Editing a nanobody against an MSP domain protein

A proline on a surface loop is the landmark of this site on the MSP domain-containing protein of Heligmosomoides polygyrus. Its nonpolar ring lies beside a small alanine and close to a polar stretch of serines, asparagines and charged residues.

Target sequence: MPFKIEPAEVTLPAAGGQSTHQLQNNTDKKMMFKVKSSNNDEYRVKPVFGFIEPTGNASIEVIRLNGAPCNDRLVVQFAPAPSDATDAKEAFGKVEEPMAMFTINLTAT

Starting nanobody sequence: QVQLQESGGGLVQAGGSLTLSCAVSGLDSNVQGIGWFRQAPGKEREFVAAILRSDGGLYYTDSVKGRFTISRDNAKNTVFLQMNSLKPEDTAVYYCAAWGNVYDSDGKQPRLRKYWGQGTQVTVSS

Modelled complex:
Amino acid sequence: MPFKIEPAEVTLPAAGGQSTHQLQNNTDKKMMFKVKSSNNDEYRVKPVFGFIEPTGNASIEVIRLNGAPCNDRLVVQFAPAPSDATDAKEAFGKVEEPMAMFTINLTAT
Amino acid sequence: QVQLQESGGGLVQAGGSLTLSCAVSGLDSNVQGIGWFRQAPGKEREFVAAILRSDGGLYYTDSVKGRFTISRDNAKNTVFLQMNSLKPEDTAVYYCAAWGNVYDSDGKQPRLRKYWGQGTQVTVSS
Repeated sequence: MPFKIEPAEVTLPAAGGQSTHQLQNNTDKKMMFKVKSSNNDEYRVKPVFGFIEPTGNASIEVIRLNGAPCNDRLVVQFAPAPSDATDAKEAFGKVEEPMAMFTINLTAT
Repeated sequence: QVQLQESGGGLVQAGGSLTLSCAVSGLDSNVQGIGWFRQAPGKEREFVAAILRSDGGLYYTDSVKGRFTISRDNAKNTVFLQMNSLKPEDTAVYYCAAWGNVYDSDGKQPRLRKYWGQGTQVTVSS
């Protein structure tokens, strides 16, 4: 698998909580990622853009705010990083199609 | 289209009780939850209580657990909030709400949609 997210699902208290997810780059190329949330009212993600070195990992933190329970999703997109890129948000602005997309399932109880 | 109409707000003394009602119509299949939020003066709107449509599960914010009970009359599409042991800090505008994730544009990622009623004032005097 060229990319892996671990864990790819989480259950957090509706009142609030936090989880950490590892984004694994199992390729020999520098990659960049972008995270989108279906629910920006109750979830915050840090960071939402970043780079991952060849064969490396990056961490994202998912922060649940107190709010209504719902089944929600994060979508993580991966794309090759341009060799001269220093800002993943700017570099992602030039991407027409990501190389891969993964879902993190979010449940609140 | 989803419509939510609250009723039952008013003035009540601390320690007292009040029942809010919400008439619900026009729910689509994307709605996952129905319930109540509140907004105190100078504060952001906060979640209070919910019923999930999938299994009828009941959820409450910590500050109201044991005091508030959410319930539903399925035949009439009415949602109730029974508020007991009221405190001055429960003073707020209470909103009926419905929410769920909706696929709209290209279908790649759902997006949360929330629907709101007009709100009903609850004032708890000390």

All structures and effects described here were predicted by computation and judged at the interface, not measured. Residues are numbered sequentially along each chain, without an antibody numbering scheme.

At the start, the binder's framework residues F37 and F47, CDR2 residues A50, L52 and Y59, and CDR3 residue W99 surrounded the target's G67–P69 loop. The rest of CDR3 reached across target K36–E42 and N71–V75. Each step edited the binder and was compared with the baseline, the best design up to that point.

Step 1 combined L52→R in CDR2 with N101→Y and Q109→S in CDR3, and was predicted to destabilize the complex greatly. L52 had rested on target P69, N101 had hydrogen-bonded to target S38, D72 and the N71 backbone, and Q109 had bonded to the target's K36 backbone. The variant could not be placed reliably, and no single edit could be blamed.

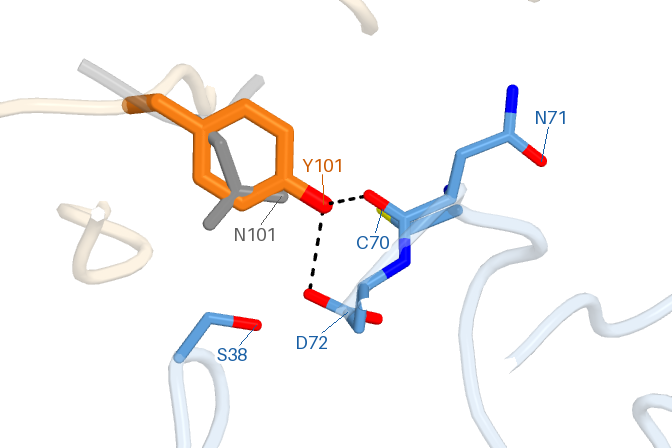
N101→Y near target S38, N71 and D72, with the old side chain gray, the new one orange and target residues blue. Only one of the repeated predictions is pictured each time, with dashes for its possible hydrogen bonds; only those that persist from model to model count as bonds in the text.

Step 2, L112→K in CDR3, was predicted to destabilize the complex. L112 had made a backbone-to-backbone hydrogen bond with target S38 and leaned against N39 and D41. Lysine might seem suited to this acidic neighborhood, but the model gave no dependable arrangement, and so no evidence of a salt bridge.

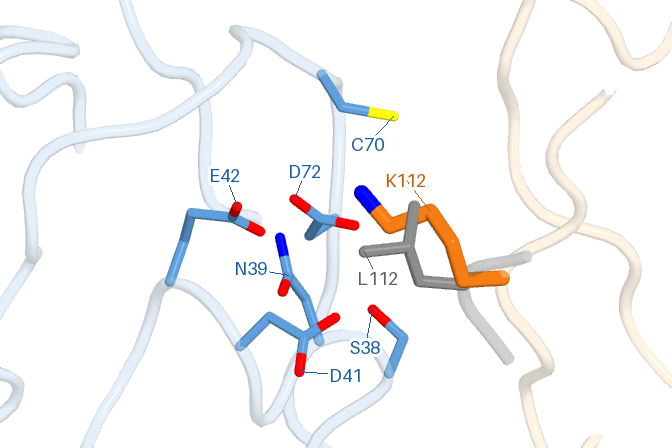
L112→K among target S38, N39, D41 and E42.

Step 3 made the CDR3 edits G100→S, R111→N and L112→F, with a large predicted destabilization. G100 had only grazed target C70, and R111 target S38, whereas L112 had been closely engaged. With the variant's position uncertain, crowding by phenylalanine and lost glycine flexibility both remained possible causes.

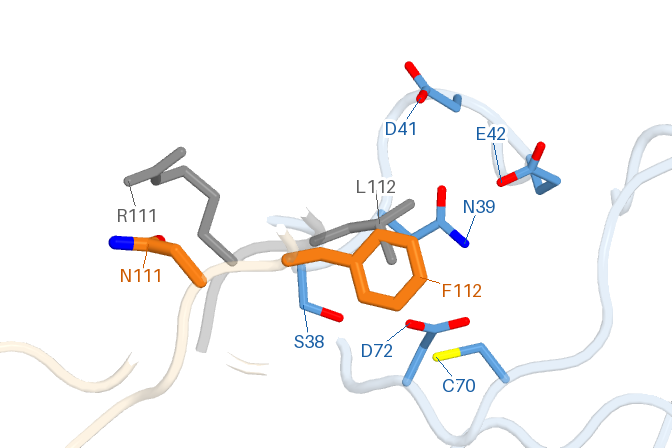
L112→F and R111→N overlaid on the baseline pose, near target S38, N39 and D41.

In step 4, K114→R in CDR3 was predicted to destabilize the complex severely. K114 had formed salt bridges with target D41 and E42, and no reliable pose emerged with arginine. Since the charge was preserved, the shape and reach of lysine probably mattered too.

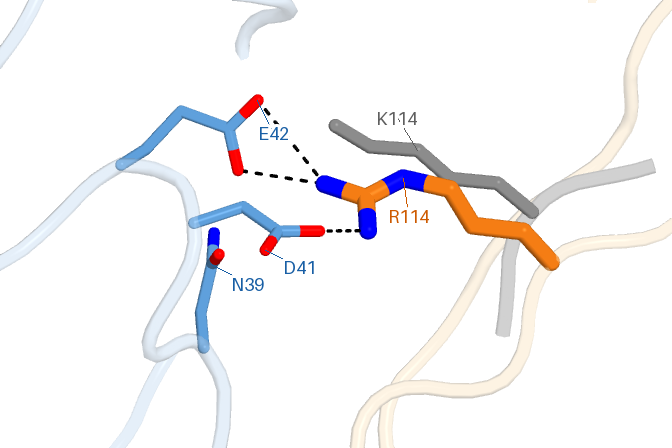
K114→R beside target N39, D41 and E42.

Step 5, N101→L in CDR3, was predicted to stabilize the complex and became the baseline. Asparagine's hydrogen bonds to target S38, D72 and N71 gave way to leucine lying against S38. A polar group must shed water to enter an interface, so those bonds may have earned little, while leucine offered nonpolar surface at a similar size.

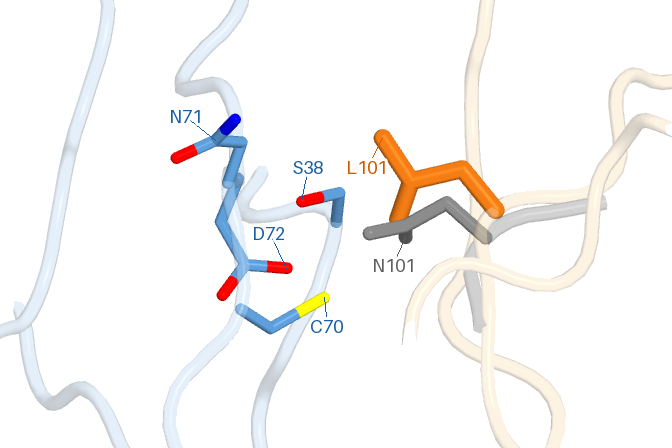
N101→L near target S38, N71 and D72.

For step 6, L112→W, the prediction was a much less stable complex. Leucine had kept its backbone bond to target S38 and its contact with N39, but the tryptophan variant found no convincing placement. The broad, rigid ring may have been too large to fit beside that bond.

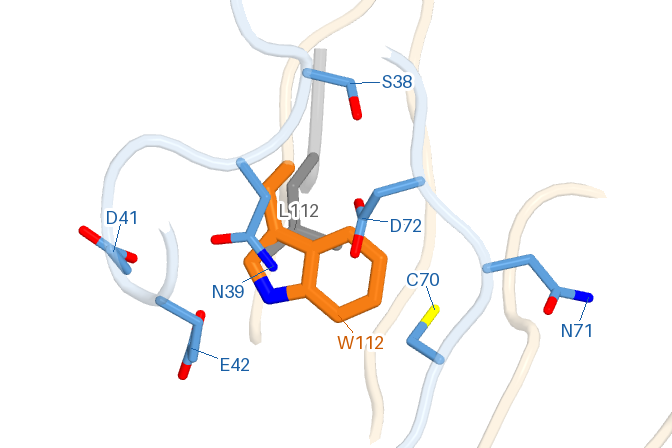
L112→W among target S38, N39, D41 and D72.

Step 7 introduced P110→Y in CDR3, which was predicted to stabilize the complex and was carried forward. Proline had touched target S38 and R73, while tyrosine lay against R73 alone. Elsewhere, binder G107 gained a backbone hydrogen bond to target K36, and binder L112 regained contact with D41. Aromatic rings pair well with arginine, but removing proline's constraint may also have let the loop settle differently.

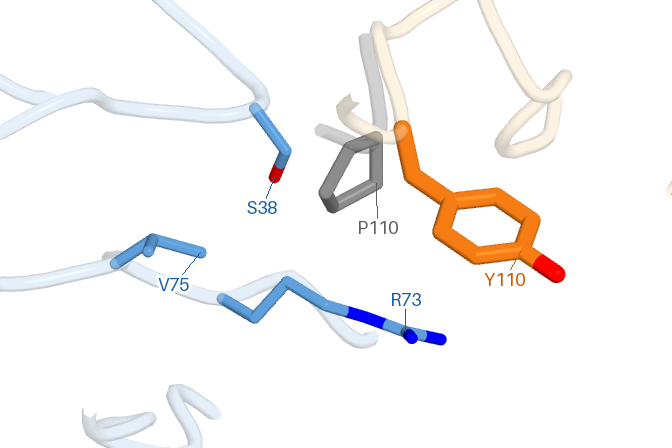
P110→Y beside target S38, R73 and V75.

Step 8 joined Q32→N in CDR1 with L52→M and Y110→S, and a sharp destabilization was predicted. Q32 had touched target C70 and N71 and bonded to the N71 backbone, L52 had met P69, and Y110 had met R73. Shortening positions 32 and 110 could have put their partners out of reach, but the unresolved pose left this open.

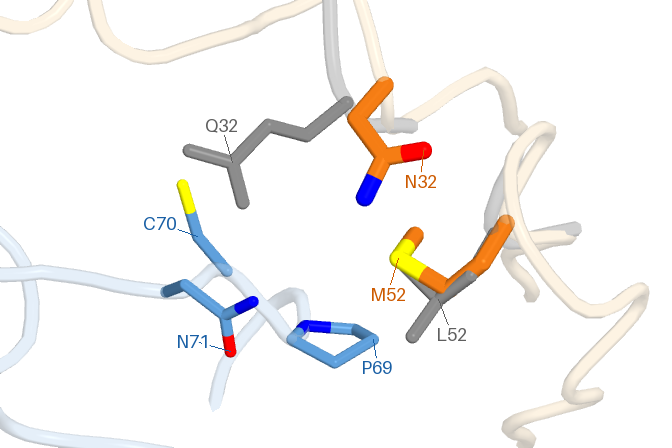
Q32→N and L52→M overlaid on the baseline pose, near target P69, C70 and N71.

Step 9, Y59→L in CDR2, was predicted to destabilize the complex strongly. Tyrosine had spanned target P69 and T109, and with leucine the binder had no well-defined position. Aromatic faces stack favorably on proline, and a shorter, branched side chain probably could not provide the same cover.

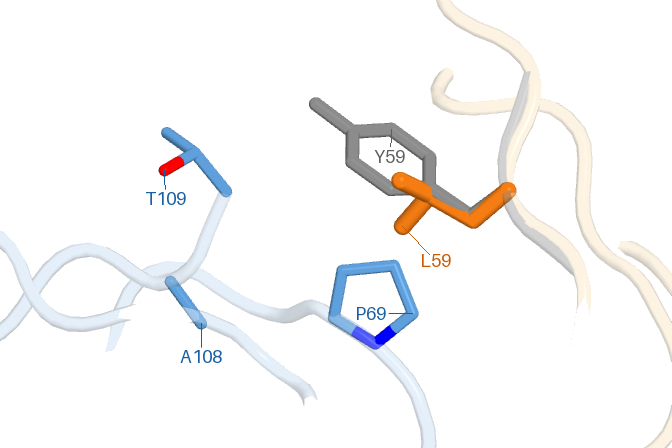
Y59→L overlaid on the baseline pose, near target P69, A108 and T109.

In step 10, Q32→E brought a large predicted loss of stability. The glutamine had hydrogen-bonded to the target's N71 backbone, and the variant's contacts could not be established. Glutamate has nearly the same shape, but it adds a charge and cannot donate a hydrogen bond, either of which could explain the loss.

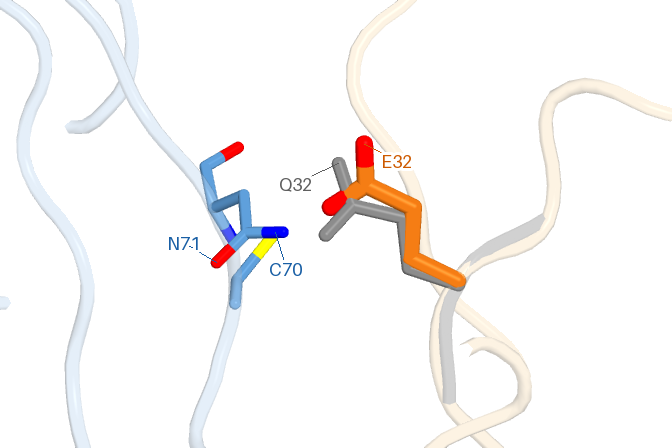
Q32→E overlaid on the baseline pose, beside target C70 and N71.

Step 11, G107→L in CDR3, left predicted stability about unchanged, so glycine stayed. Both residues made the backbone hydrogen bond to target K36. The leucine side chain added no contact, which fitted its neutral effect.

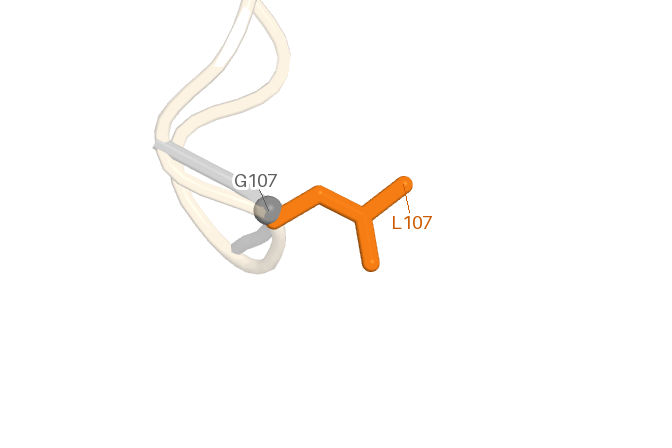
G107→L, with no target residue close enough to be drawn.

Step 12, Y110→F, was predicted to destabilize the complex heavily. Tyrosine had rested against target R73, and removing only its hydroxyl left the pose uncertain. That hydroxyl had shown no hydrogen bond to the target, so the contacts did not explain the result.

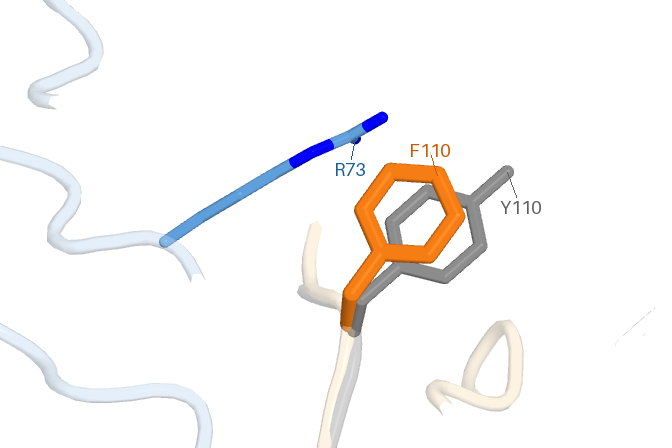
Y110→F beside target R73.

With L52→F in step 13, the modelled complex was greatly destabilized. Phenylalanine kept leucine's contact with target P69 and extended to C70 and N71, while binder Q32 lost contact with C70. The ring may have intruded on its neighbor's space. Touching more of the target did not make a better design.

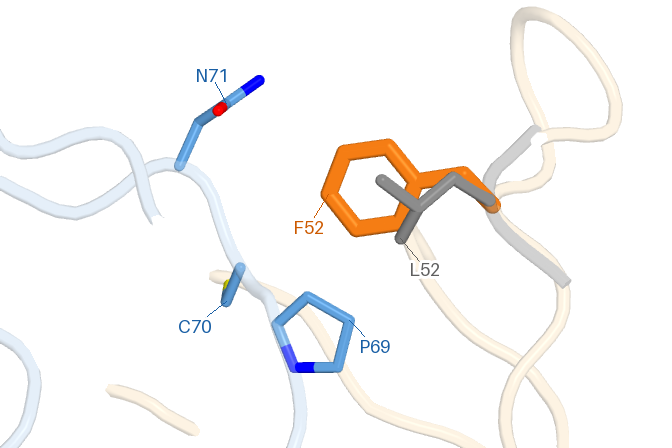
L52→F against target P69, C70 and N71.

Step 14, K114→Y, was predicted to destabilize the complex by a wide margin. A neutral ring could not reproduce lysine's salt bridges to target D41 and E42, and no trustworthy pose was found. Together with the arginine result, this suggested a need for both positive charge and a slender side chain.

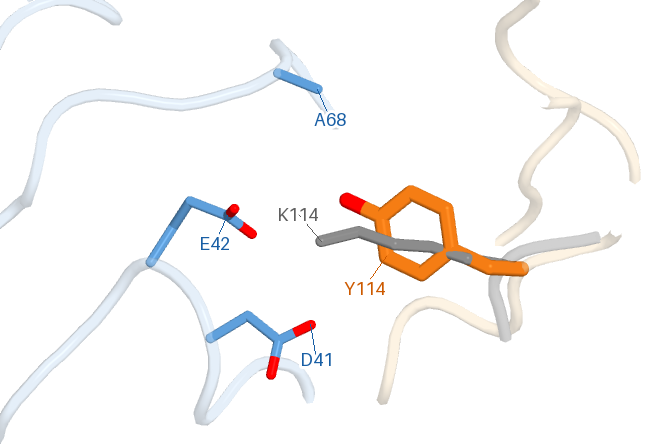
K114→Y overlaid on the baseline pose, near target D41, E42 and A68.

Step 15 combined L52→M, R111→V and L112→Q. The set was predicted to stabilize the complex and became the baseline. M52 still lay on target P69, and V111, like the arginine, only brushed S38. Q112 kept the S38 backbone bond and N39 contact, gave up D41, and added hydrogen bonds to D72 and the N71 backbone. Meanwhile, binder Q32 and W99 lost contact with target C70, and binder L101 loosened from S38. A neutral amide suits this polar patch, making glutamine a plausible contributor, although no edit was tested alone.

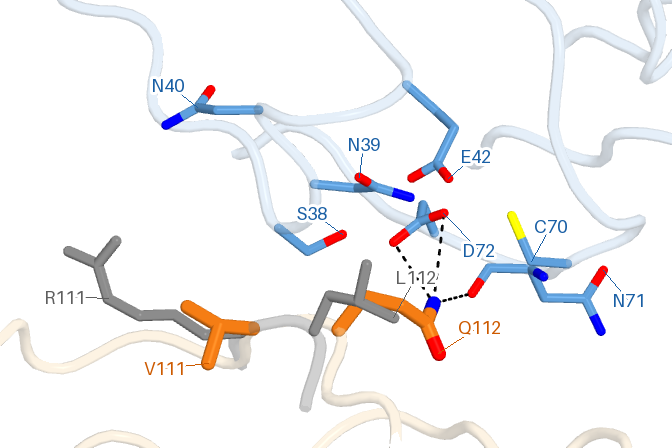
L112→Q and R111→V near target S38, N39, N71 and D72.

Step 16 made Y59→H, Q109→H and Q112→T, for a large predicted destabilization. H59 held target P69 but traded T109 for A14, and H109 lost glutamine's steady contact with K36. T112 retained S38, N39 and D72 and added a bond to the S38 backbone, but no longer reached N71. Binder G107 also lost its bond to K36. New contacts from binder L101 to R73 and from binder K114 to D41 apparently did not offset these losses.

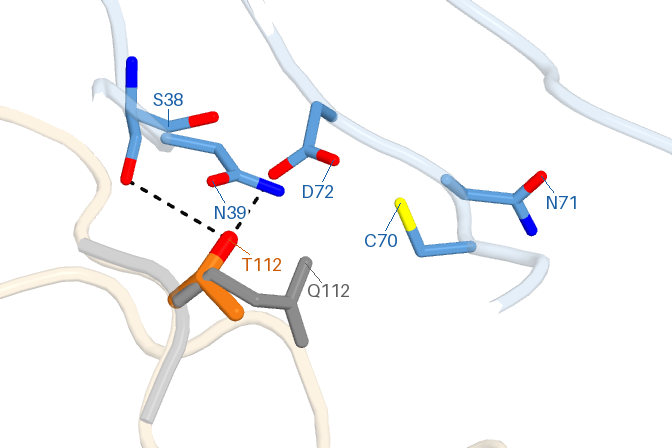
Q112→T near target S38, N39, N71 and D72.

In step 17, W99→L in CDR3 was predicted to destabilize the complex severely. Tryptophan had covered target A68 and hydrogen-bonded to the P69 backbone. The variant could not be positioned with confidence, perhaps because leucine offers neither the broad surface nor the ring NH donor.

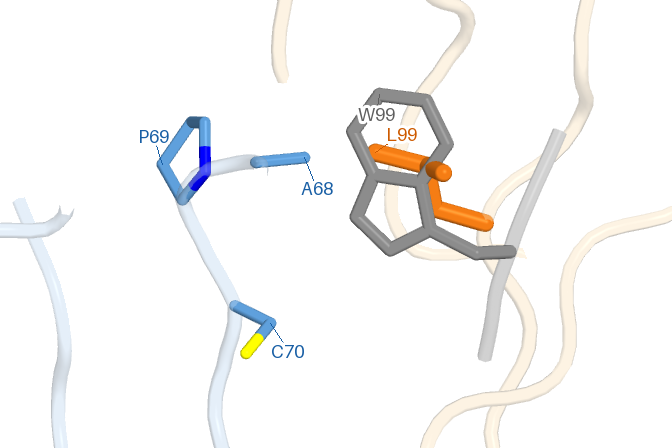
W99→L overlaid on the baseline pose, near target A68, P69 and C70.

Step 18 brought together M52→I, Y110→S and V111→L, and predicted stability fell steeply. I52 stayed on target P69, while positions 110 and 111 were only lightly engaged both before and after. Binder L101 and Y103 gained contact with target R73, and binder K108 with target M101, but binder G107 lost its bond to K36. The loop may have shifted, though the contacts did not identify a responsible edit.

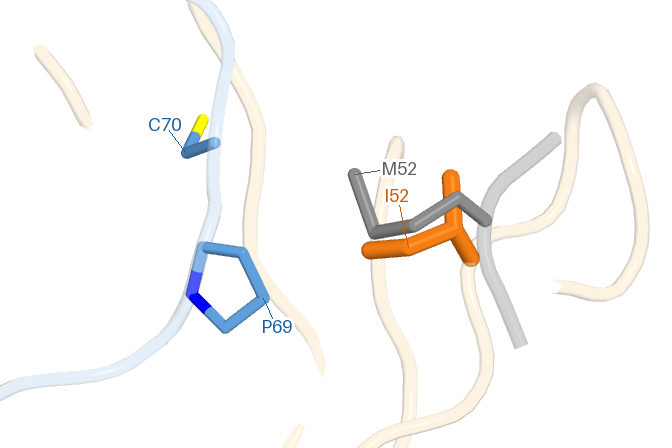
M52→I beside target P69 and C70.

Step 19, comprising A50→G in CDR2 with L101→E and G107→T, was predicted to destabilize the complex greatly. G50 lost alanine's contact with target P69, T107 lost the backbone bond to K36, and binder Q112 lost its bond to N71. Where leucine had only skimmed the surface, E101 hydrogen-bonded to target S38 and the R73 backbone and formed a salt bridge with R73, but it also sat near the like-charged D72. Repulsion and the lost contacts may together have outweighed the gains.

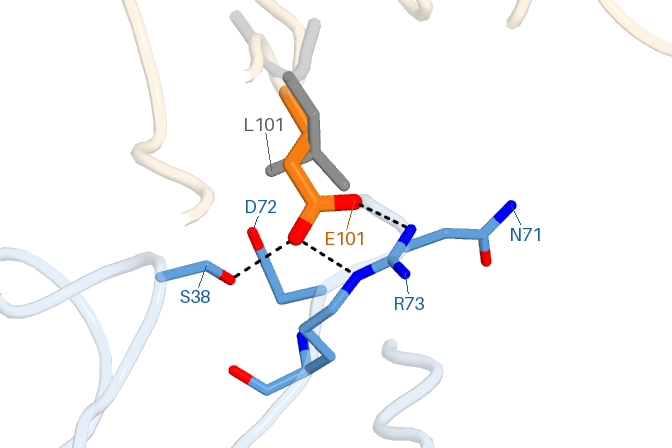
L101→E among target S38, N71, D72 and R73.

The best design overall came from step 15 and carried L52→M, N101→L, P110→Y, R111→V and L112→Q. It was predicted to form a far more stable complex than the starting nanobody, with a confidently modelled interface.

Final sequence: QVQLQESGGGLVQAGGSLTLSCAVSGLDSNVQGIGWFRQAPGKEREFVAAIMRSDGGLYYTDSVKGRFTISRDNAKNTVFLQMNSLKPEDTAVYYCAAWGLVYDSDGKQYVQRKYWGQGTQVTVSS

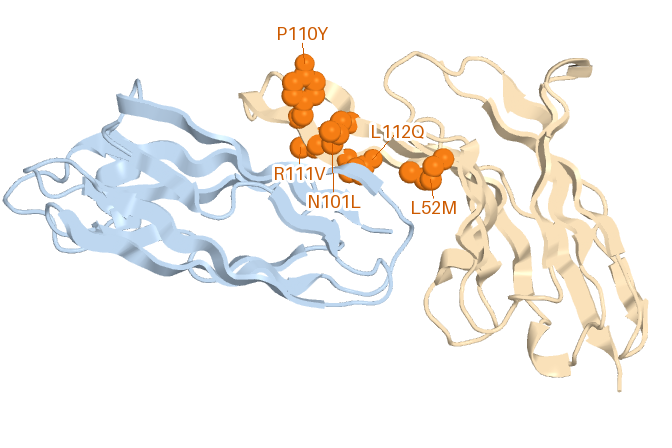
The final complex, with the target pale blue, the binder pale orange and side chains that differ from the start as orange spheres.

Against this target, the predictions favor a close-fitting, largely nonpolar cradle for the G67–P69 loop. In the binder, that means F37 and F47, a small A50, flexible aliphatic methionine or leucine at 52, and the aromatics Y59 and W99. Around it, they favor neutral amides at binder positions 32 and 112, both glutamines bonding to the target's N71 backbone, with Q112 also engaging S38 and D72. Binder K114 supplies the charge for target E42, while Q109 and the backbone of residue 107 hold target K36. Leucine at 101 and tyrosine at 110 are preferred, although both end up only lightly in contact.

The predictions argue against bulky rings at binder positions 52 and 112, lysine at 112, a negative charge at 32, and leucine in place of Y59 or W99. Even the conservative edits K114→R and Y110→F are disfavored, and an added contact is a poor guide when it comes at the expense of existing ones.